# Reshaping a nanobody against a Treponema specificity domain protein

The target is a Type I restriction modification DNA specificity domain-containing protein from Treponema.

Target sequence: MQLGCCAEIRSGLVLSRKQARVKTENRYSLLTLKSIKPDATVSERDLGVFDAVESLNKEYLTEIGDVIVRTSMPYTSVLIDKKTYGMVVSSNFVIIRCYTDKLLPEYLFWLLNTETVKRDIFKNSAGNMLAAIKPQYFCDLDIELPSLREQKLIADFNMTARKELELLERLKTEKEKLYQFCLEDKNFEFIINKKGAVK

Starting nanobody, numbered sequentially along the chain: QVQLVESGGGSVQAGGSLRLSCAASGVSLSMVAAGWFRQAPGKQREFVAAIDLKYGITYYADSVKGRFTITRDNAKNTMYLQMDSLKPEDTAVYYCNAAETESDDRLVYYWGQGTQVTVSS

A model of the two together, with the target as the first chain:
């Protein structure tokens, strides 16, 4: 089944068309290329700011359940949630809004981040990492559309696995901090001071 | 400041092998898409291979698939192109490339200076 039959698909805003030269009351968070991390998460630290000349049409603002696809390699998709809705999306991205009686956003989020789909995007972007894929590609993309129940099983597994990996990364980071503290703490200052080393 | 430095180019007989290296600074190759392009005399620059993201999905031009292998050493922040079963049509200047993003949502591509590969019959 073609994705365009299961979702509303469009390009993000061409920023120059609405960009103000000065700070305005129409200020938005901007979902930037940099904010889309390789693990398909959004980094708050790397979000941009967009000052618009006017209030922006909601079609260019993220809504909960949107799947936002980066059109250039690495073609990463992100799933919009309560932390990331209401943001401006530029024309560097495609916005996909599922018809949820047919297609679950969490299932599509998993599907579009698979190696299979990324290789298909590459083939259809003229086989060139410099080329951006056009939004029409996603409209014409032939997808496997199992039952909503099957979609939910896949989606729930993916979201659970992603949470586990996030927690393991946090644990690794905290252990690295702990070990660095233990090695550079007062216990090792004693060693340096006894040898007449520089503090 | 992003800098890409290529090495490993040279001359080789058809059927031979070469390994190109691209050492990066100012960008982490594990966080961006990076790759190799080549340009033969009188031709447009063409894509050869790319590696993306932390887990290294690899992409190849059809003309080199099965003969060339792109890899990355994250500890050295260096990307490699192993070129096996070389043919005279592989003769070109090879450029490494990396993507970078700026906070204003612009995608900028950085290029190395290029390294010559010559494959004789």
């Amino acid at each position: 089944m073609q994705l365009g039959c299961c979702a509303e698909i469009r390009s993000g805003l061409v920023l120059s068309r609405k960009q103000a030269r000065v700070k305005t009351e129409n200020r938005y968070s901007l979902l930037t290329l940099k904010s889309i991390k390789p693990d398909a998460t959004v980094s708050e630290r790397d979000l941009g700011v967009f000052d618009a000349v006017e209030s922006l049409n909601k079609e260019y603002l993220t809504e909960i359940g949107d799947v936002i696809v980066r059109t250039s390699m690495p073609y990463t998709s992100v799933l919009i949630d309560k932390k990331t809705y209401g943001m401006v999306v530029s024309s560097n991205f495609v916005i996909i809004r599922c018809y949820t009686d047919k297609l679950l956003p969490e299932y599509l989020f998993w599907l579009l981040n698979t190696e299979t789909v990324k290789r298909d995007i590459f083939k259809n972007s003229a086989g060139n990492m410099l080329a951006a894929i056009k939004p029409q590609y996603f409209c014409d993309l032939d997808i496997e559309l199992p039952s909503l129940r099957e979609q939910k099983l896949i989606a729930d597994f993916n979201m659970t696995a992603r949470k586990e990996l996030e927690l393991l990364e946090r644990l690794k980071t905290e252990k690295e901090k702990l070990y660095q503290f233990c090695l550079e703490d007062k216990n090792f200052e004693f060693i340096i001071n006894k040898k007449g080393a520089v503090k | 400041q992003v800098q890409l430095v290529e090495s490993g180019g040279g001359s080789v007989q058809a059927g031979g092998s070469l390994r190109l290296s691209c050492a990066a600074s100012g960008v982490s190759l594990s966080m961006v898409a990076a790759g190799w392009f080549r340009q033969a005399p009188g031709k447009q620059r063409e894509f050869v291979a790319a590696i993306d993201l932390k887990y290294g999905i690899t992409y190849y031009a059809d003309s080199v698939k099965g003969r060339f292998t792109i890899t990355r050493d994250n500890a050295k922040n260096t990307m490699y192109l192993q070129m096996d079963s070389l043919k005279p049509e592989d003769t070109a200047v090879y450029y490494c490339n990396a993507a970078e993003t700026e906070s204003d949502d612009r995608l900028v591509y950085y290029w190395g200076q290029g390294t010559q590969v010559t494959v004789s019959s």

Every structure and binding verdict here comes from computation rather than experiment.

## The binder's loops against target Met129, Leu33 and Met73

Do G35R and T58P damage binding to the target? They do; predicted binding falls far below that of the starting design, our first reference. Binder Gly35 grazes target Met129, and the Thr58 backbone hydrogen-bonds to target Arg119. Arginine may crowd the interface and proline may distort the backbone, but the design yields no reliable pose to check.

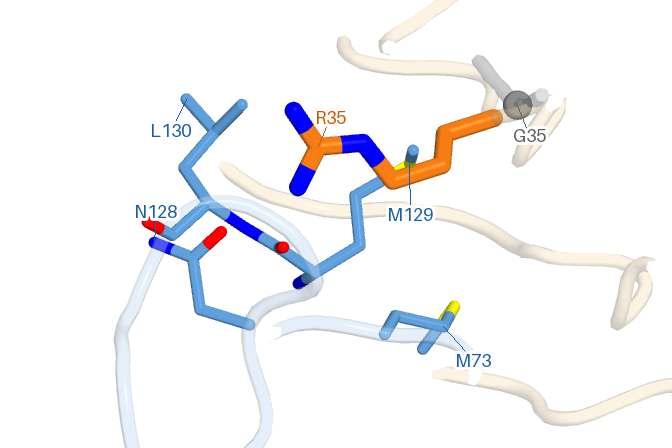
G35R on the earlier pose, with the old side chain gray, the new one orange and target Met73, Asn128, Met129 and Leu130 blue. In every panel, a dashed line is a polar contact in that particular model; the text goes by what most predictions agree on, which may be fewer bonds.

Which binds more tightly, the S30N, A34M and T101V design or the reference? The reference, by a wide predicted margin. Of the original binder residues, only Thr101 makes firm contact, with target Leu33 and Lys34. The new design cannot be placed confidently, so the cause stays open.

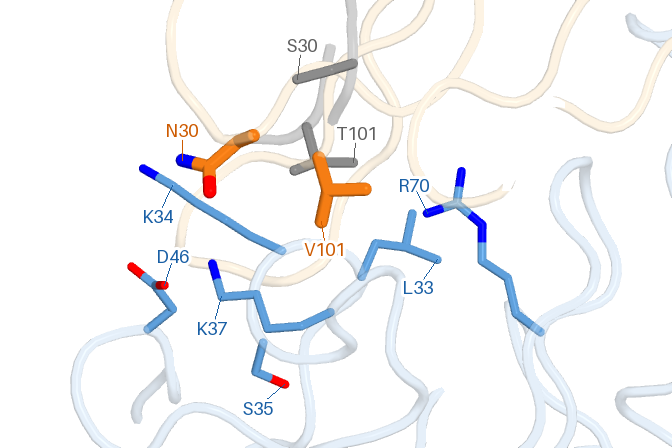
T101V and S30N on the earlier pose, with target Leu33, Lys34 and Arg70.

Are N97T, T101V and E102S likely to reinforce the interaction? Yes, predicted binding improves, and this becomes the reference. Binder Thr97 rests against target Met129, which asparagine only brushes, perhaps because threonine's methyl group suits methionine. Val101 keeps target Leu33, Ser102 makes no lasting contact, and binder Asp105 loses its hydrogen bond to target Ser90.

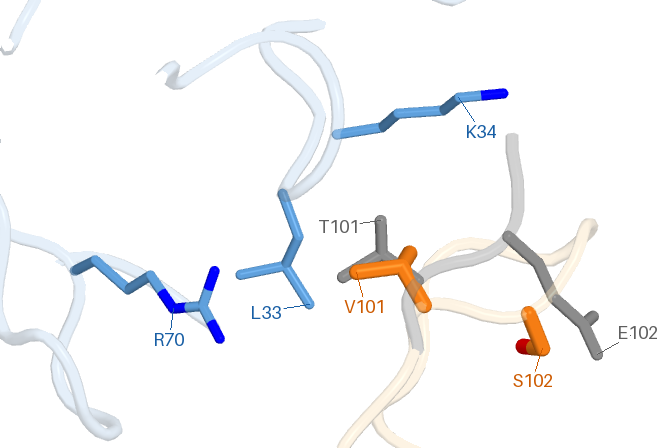
T101V and E102S with target Leu33, Lys34 and Arg70.

A33I, T58V and D105N: keep or toss? Toss; predicted binding worsens sharply, with no dependable pose. In the reference, binder Ala33 lies against target Met73, and Asp105 hydrogen-bonds to target Leu33 and Asn92. Added bulk or lost charge could be responsible.

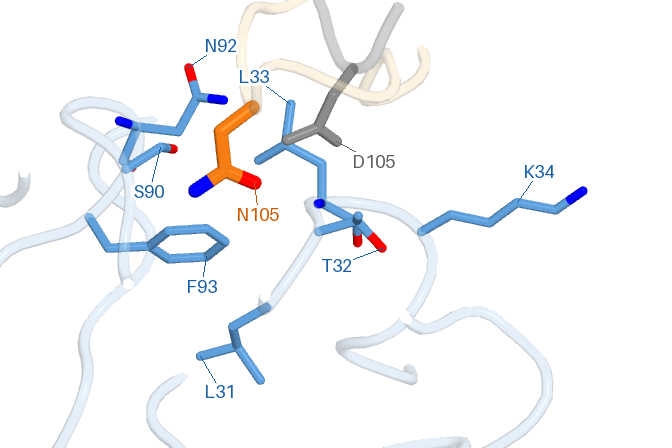
D105N on the earlier pose, with target Thr32, Leu33, Ser90 and Asn92.

## CDR2 and the surface around target Pro38 and Lys118

Would a design with D52V, I57D and Y59F be preferred? No, the reference is predicted to bind better. Binder Val52 adds contact with target Met73, and Phe59 trades target Arg119 for Tyr75. Asp57 gives up isoleucine's contact with target Glu115, possibly because the two acids repel.

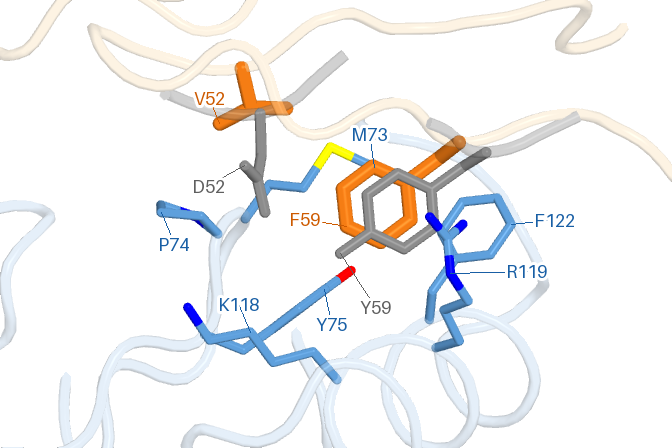
Y59F and D52V with target Met73, Pro74, Tyr75 and Phe122.

Do S30N and I57L harm binding? They don't; predicted binding improves, and both join the reference. Binder Asn30 reaches target Lys34, while Leu57 spans target Glu115 and Lys118, plausibly along their hydrocarbon stems. Nearby, binder Tyr55 gains packing and a hydrogen bond with target Pro38 as binder Met31 and Leu53 let go of it.

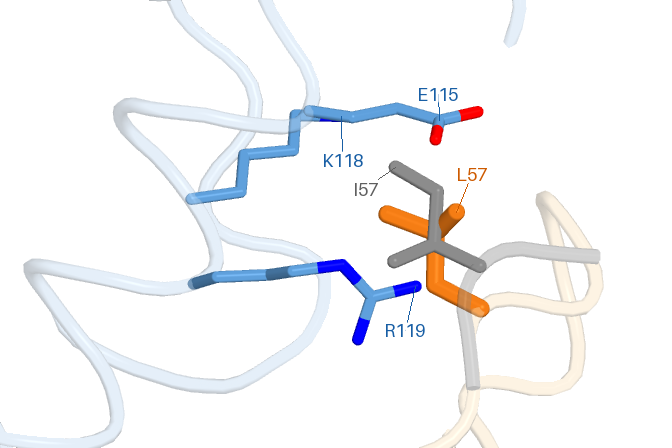
I57L with target Glu115, Lys118 and Arg119.

Which holds the target more tightly, the Y55W, L107F and Y109G design or the reference? The reference is expected to, by far. Binder Trp55 lacks tyrosine's hydrogen bonds to target Pro38 and Thr76, and Gly109 abandons target Leu130. New packing by binder Trp55 and Phe107 apparently cannot compensate.

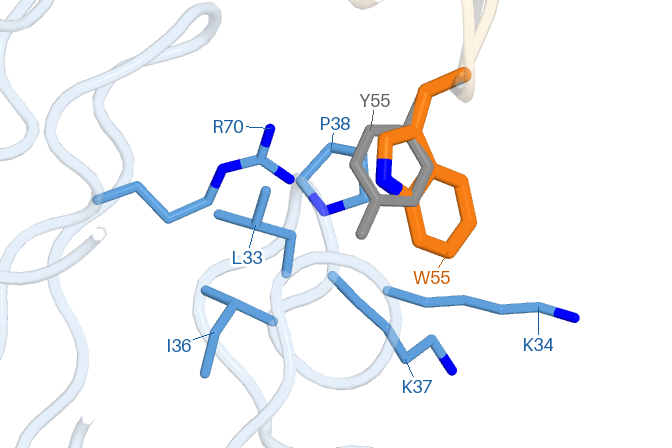
Y55W with target Lys34, Lys37 and Pro38, the old binder laid onto the new pose.

## The face around target Met73 and Met129, and its rim

Are G35L and I51F likely to strengthen the interaction? No, it is predicted to weaken greatly. Binder Leu35 meets target Met73 and Leu130, but the pose shifts, and framework Phe37 and Phe47 lose target Asn128. Position 51 only skims target Met73 either way, so crowding at 35 seems the likelier cause.

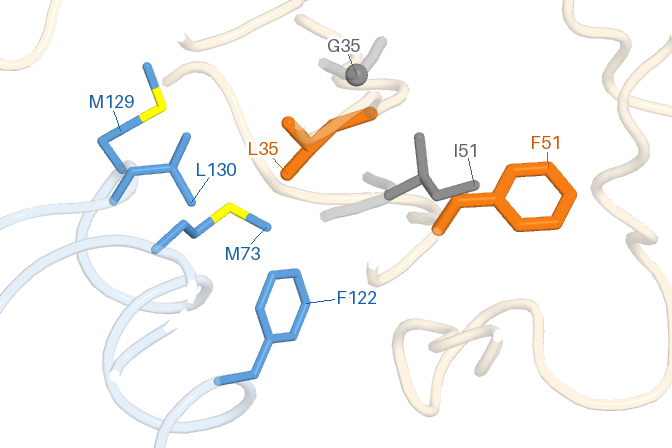
G35L and I51F with target Met73, Phe122, Met129 and Leu130.

T97G and S103R: keep or toss? Toss; modelled binding is far worse, and no trustworthy pose emerges. Glycine removes the binder side chain resting on target Met129, while Arg103 may bring positive charge too close to target Lys34.

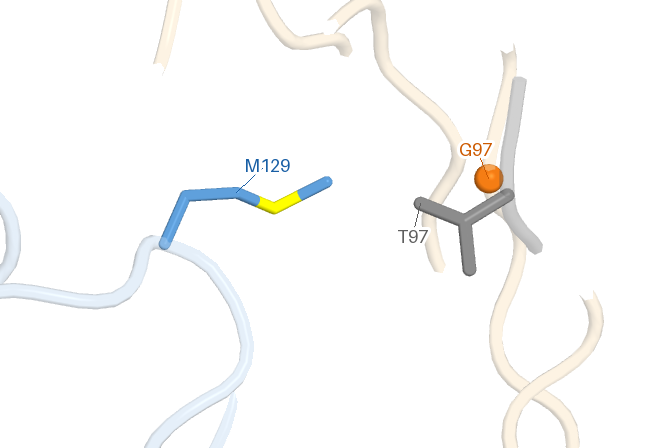
T97G with target Met129.

Would A34M with L57I engage the target better? No, the reference has the better predicted binding. Binder Met34, like alanine, hardly reaches target Met129, and Ile57 loses target Lys118. Binder Tyr55 also loses target Pro74 and Thr76, suggesting that leucine at 57 helps seat the loop.

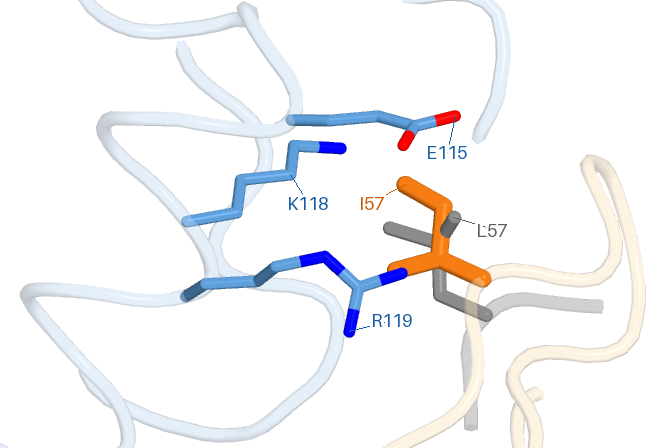
L57I with target Glu115, Lys118 and Arg119.

Do A33E and A50L damage binding? They do, severely in the prediction. Binder Glu33 exchanges alanine's contact with target Met73 for a salt bridge to target Arg70, and Leu50 loses target Met129. The pose shifts, which suggests too little room for these larger side chains.

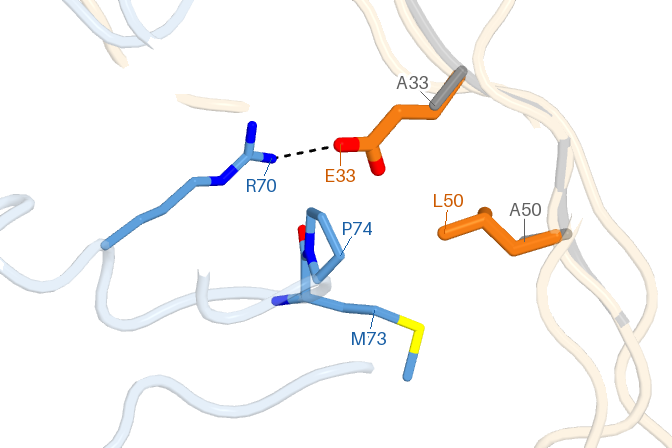
A33E and A50L with target Arg70, Met73 and Pro74, the old binder laid onto the new pose.

Between the Y55S and T97N design and the reference, which binds more tightly? The reference, by a large computed margin. Binder Asn97 still meets target Met129, but Ser55 loses all of tyrosine's contacts with target Pro38, Pro74 and Thr76. Serine is probably too short to reach them.

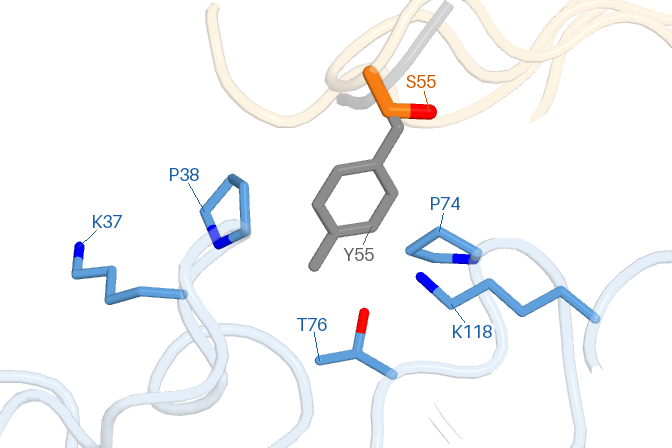
Y55S with target Pro38, Pro74 and Thr76.

## The loops facing target Leu33, Arg70 and Phe122

Are V32A, Y59V and D105Y likely to reinforce binding? No, it is predicted to be badly undermined, and the pose is uncertain. The changes remove the binder's ring against target Met73, Arg119 and Phe122, along with the aspartate bonded to target Leu33 and Asn92. Either loss could matter.

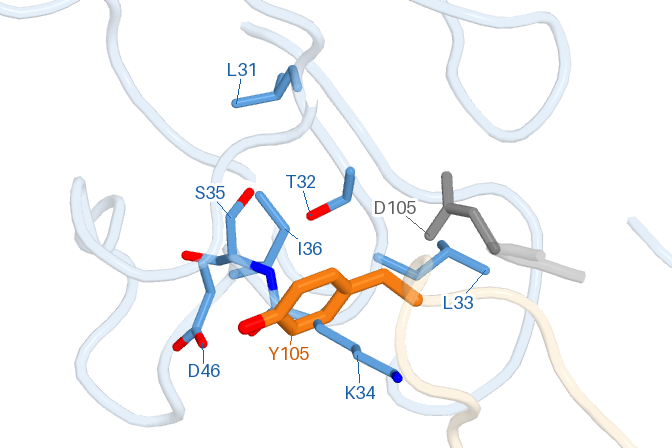
D105Y on the earlier pose, with target Thr32, Leu33 and Lys34.

A50M, Y59D and V101Y: keep or toss? Toss; expected binding drops steeply. Methionine may overfill the space binder Ala50 occupies beside target Met73 and Met129, aspartate lacks Tyr59's ring, and tyrosine adds bulk near target Leu33. Without a reliable pose, these remain guesses.

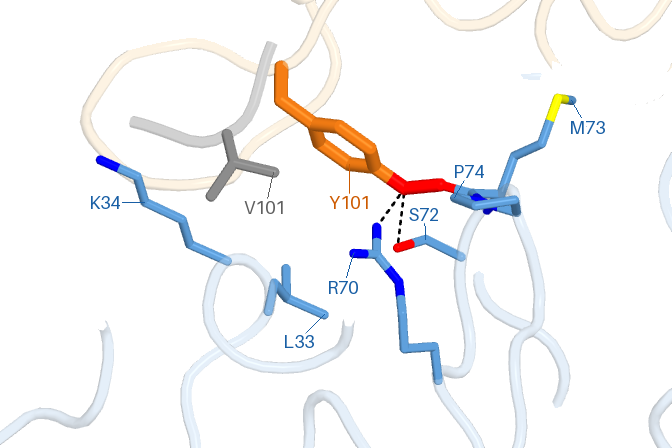
V101Y with target Leu33, Lys34 and Arg70.

Would a design with A34P, G35R and D52E be preferred? No, the reference is modelled to bind far better. Binder Arg35 hydrogen-bonds to the target backbone at Ala126, Asn128 and Met129, and Glu52 moves from target Pro74 to Phe122. In this shifted pose, binder Phe37 and Phe47 shed contacts, so the new bonds seem to cost framework packing.

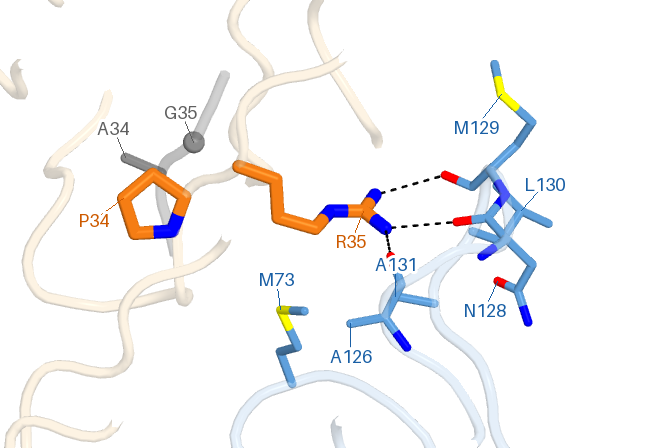
G35R and A34P with target Met73, Ala126, Asn128 and Met129.

Do Y55S, L57I and T97N together hurt binding? They do; predicted binding suffers heavily. Binder Ser55 again makes no lasting contact and Ile57 loses target Lys118, though Asn97 retains target Met129. Isoleucine evidently does not rescue the other two changes.

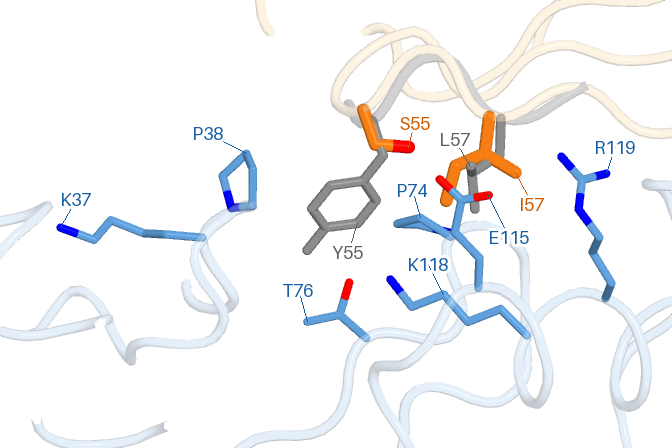
Y55S and L57I with target Pro38, Thr76, Glu115 and Lys118.

Which binds more tightly, the V101E and S103D design or the reference? The new design is predicted to, and it becomes the reference. Binder Glu101 keeps valine's contacts with target Leu33 and Lys34 and adds a salt bridge to target Arg70. Asp103 forms another with target Lys34, which serine only grazes. The acids appear to complement this positive patch.

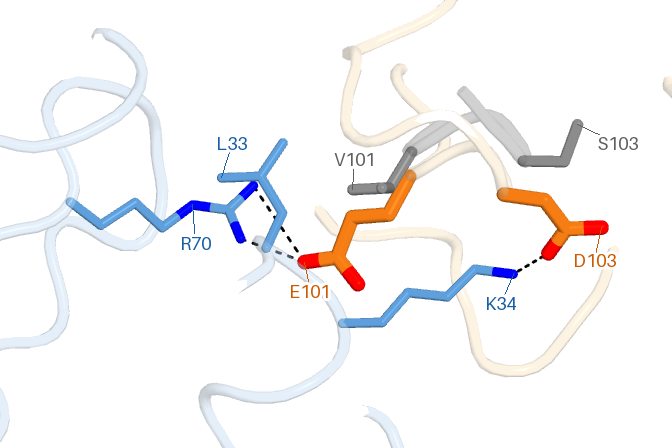
V101E and S103D with target Leu33, Lys34 and Arg70.

Are Y55R and E101N likely to reinforce the interaction? No, predicted binding is about the same, so the reference stays. Binder Arg55 touches target Pro38 without tyrosine's hydrogen bonds. Asn101 replaces the salt bridge with hydrogen bonds to target Arg70 and the Leu33 backbone. Both changes may be tolerated, or their effects may cancel.

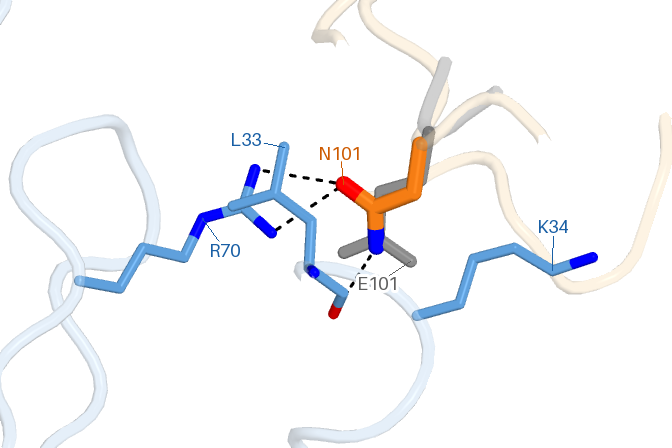
E101N with target Leu33, Lys34 and Arg70.

## The whole interface

The best design carries S30N, I57L, N97T, T101E, E102S and S103D, and is predicted to bind far better than the start, with a confidently modelled interface.

Final sequence: QVQLVESGGGSVQAGGSLRLSCAASGVSLNMVAAGWFRQAPGKQREFVAAIDLKYGLTYYADSVKGRFTITRDNAKNTMYLQMDSLKPEDTAVYYCTAAEESDDDRLVYYWGQGTQVTVSS

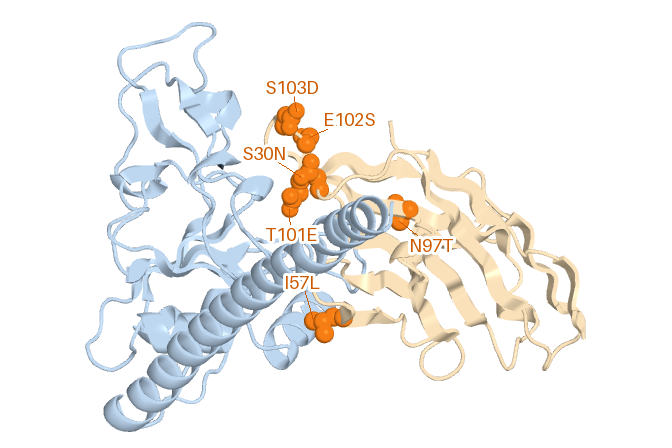
The final complex, with the target pale blue, the binder pale orange and side chains that differ from the start as orange spheres.

The predictions favor a close, largely nonpolar fit over target Met73, Phe122, Met129 and Leu130. The binder supplies it with aromatic Phe37, Phe47, Tyr59, Tyr109 and Trp111 around small Ala33, Gly35, Ala50 and Thr97. In CDR2, they favor Leu57 against target Glu115 and Lys118, and Tyr55 against target Pro38, though arginine may serve there.

In CDR3, they favor acids at 101 and 103 facing target Arg70 and Lys34, with asparagine a possible alternative at 101. Binder Asp105 is best retained for its hydrogen bonds to target Leu33, Ser90 and Asn92.

Because changes always come in groups, each single preference is an inference. Still, the predictions consistently disfavor designs that enlarge binder positions 33, 35 or 50, shrink Tyr55 to serine, or replace Tyr59 or Asp105, even when new contacts form.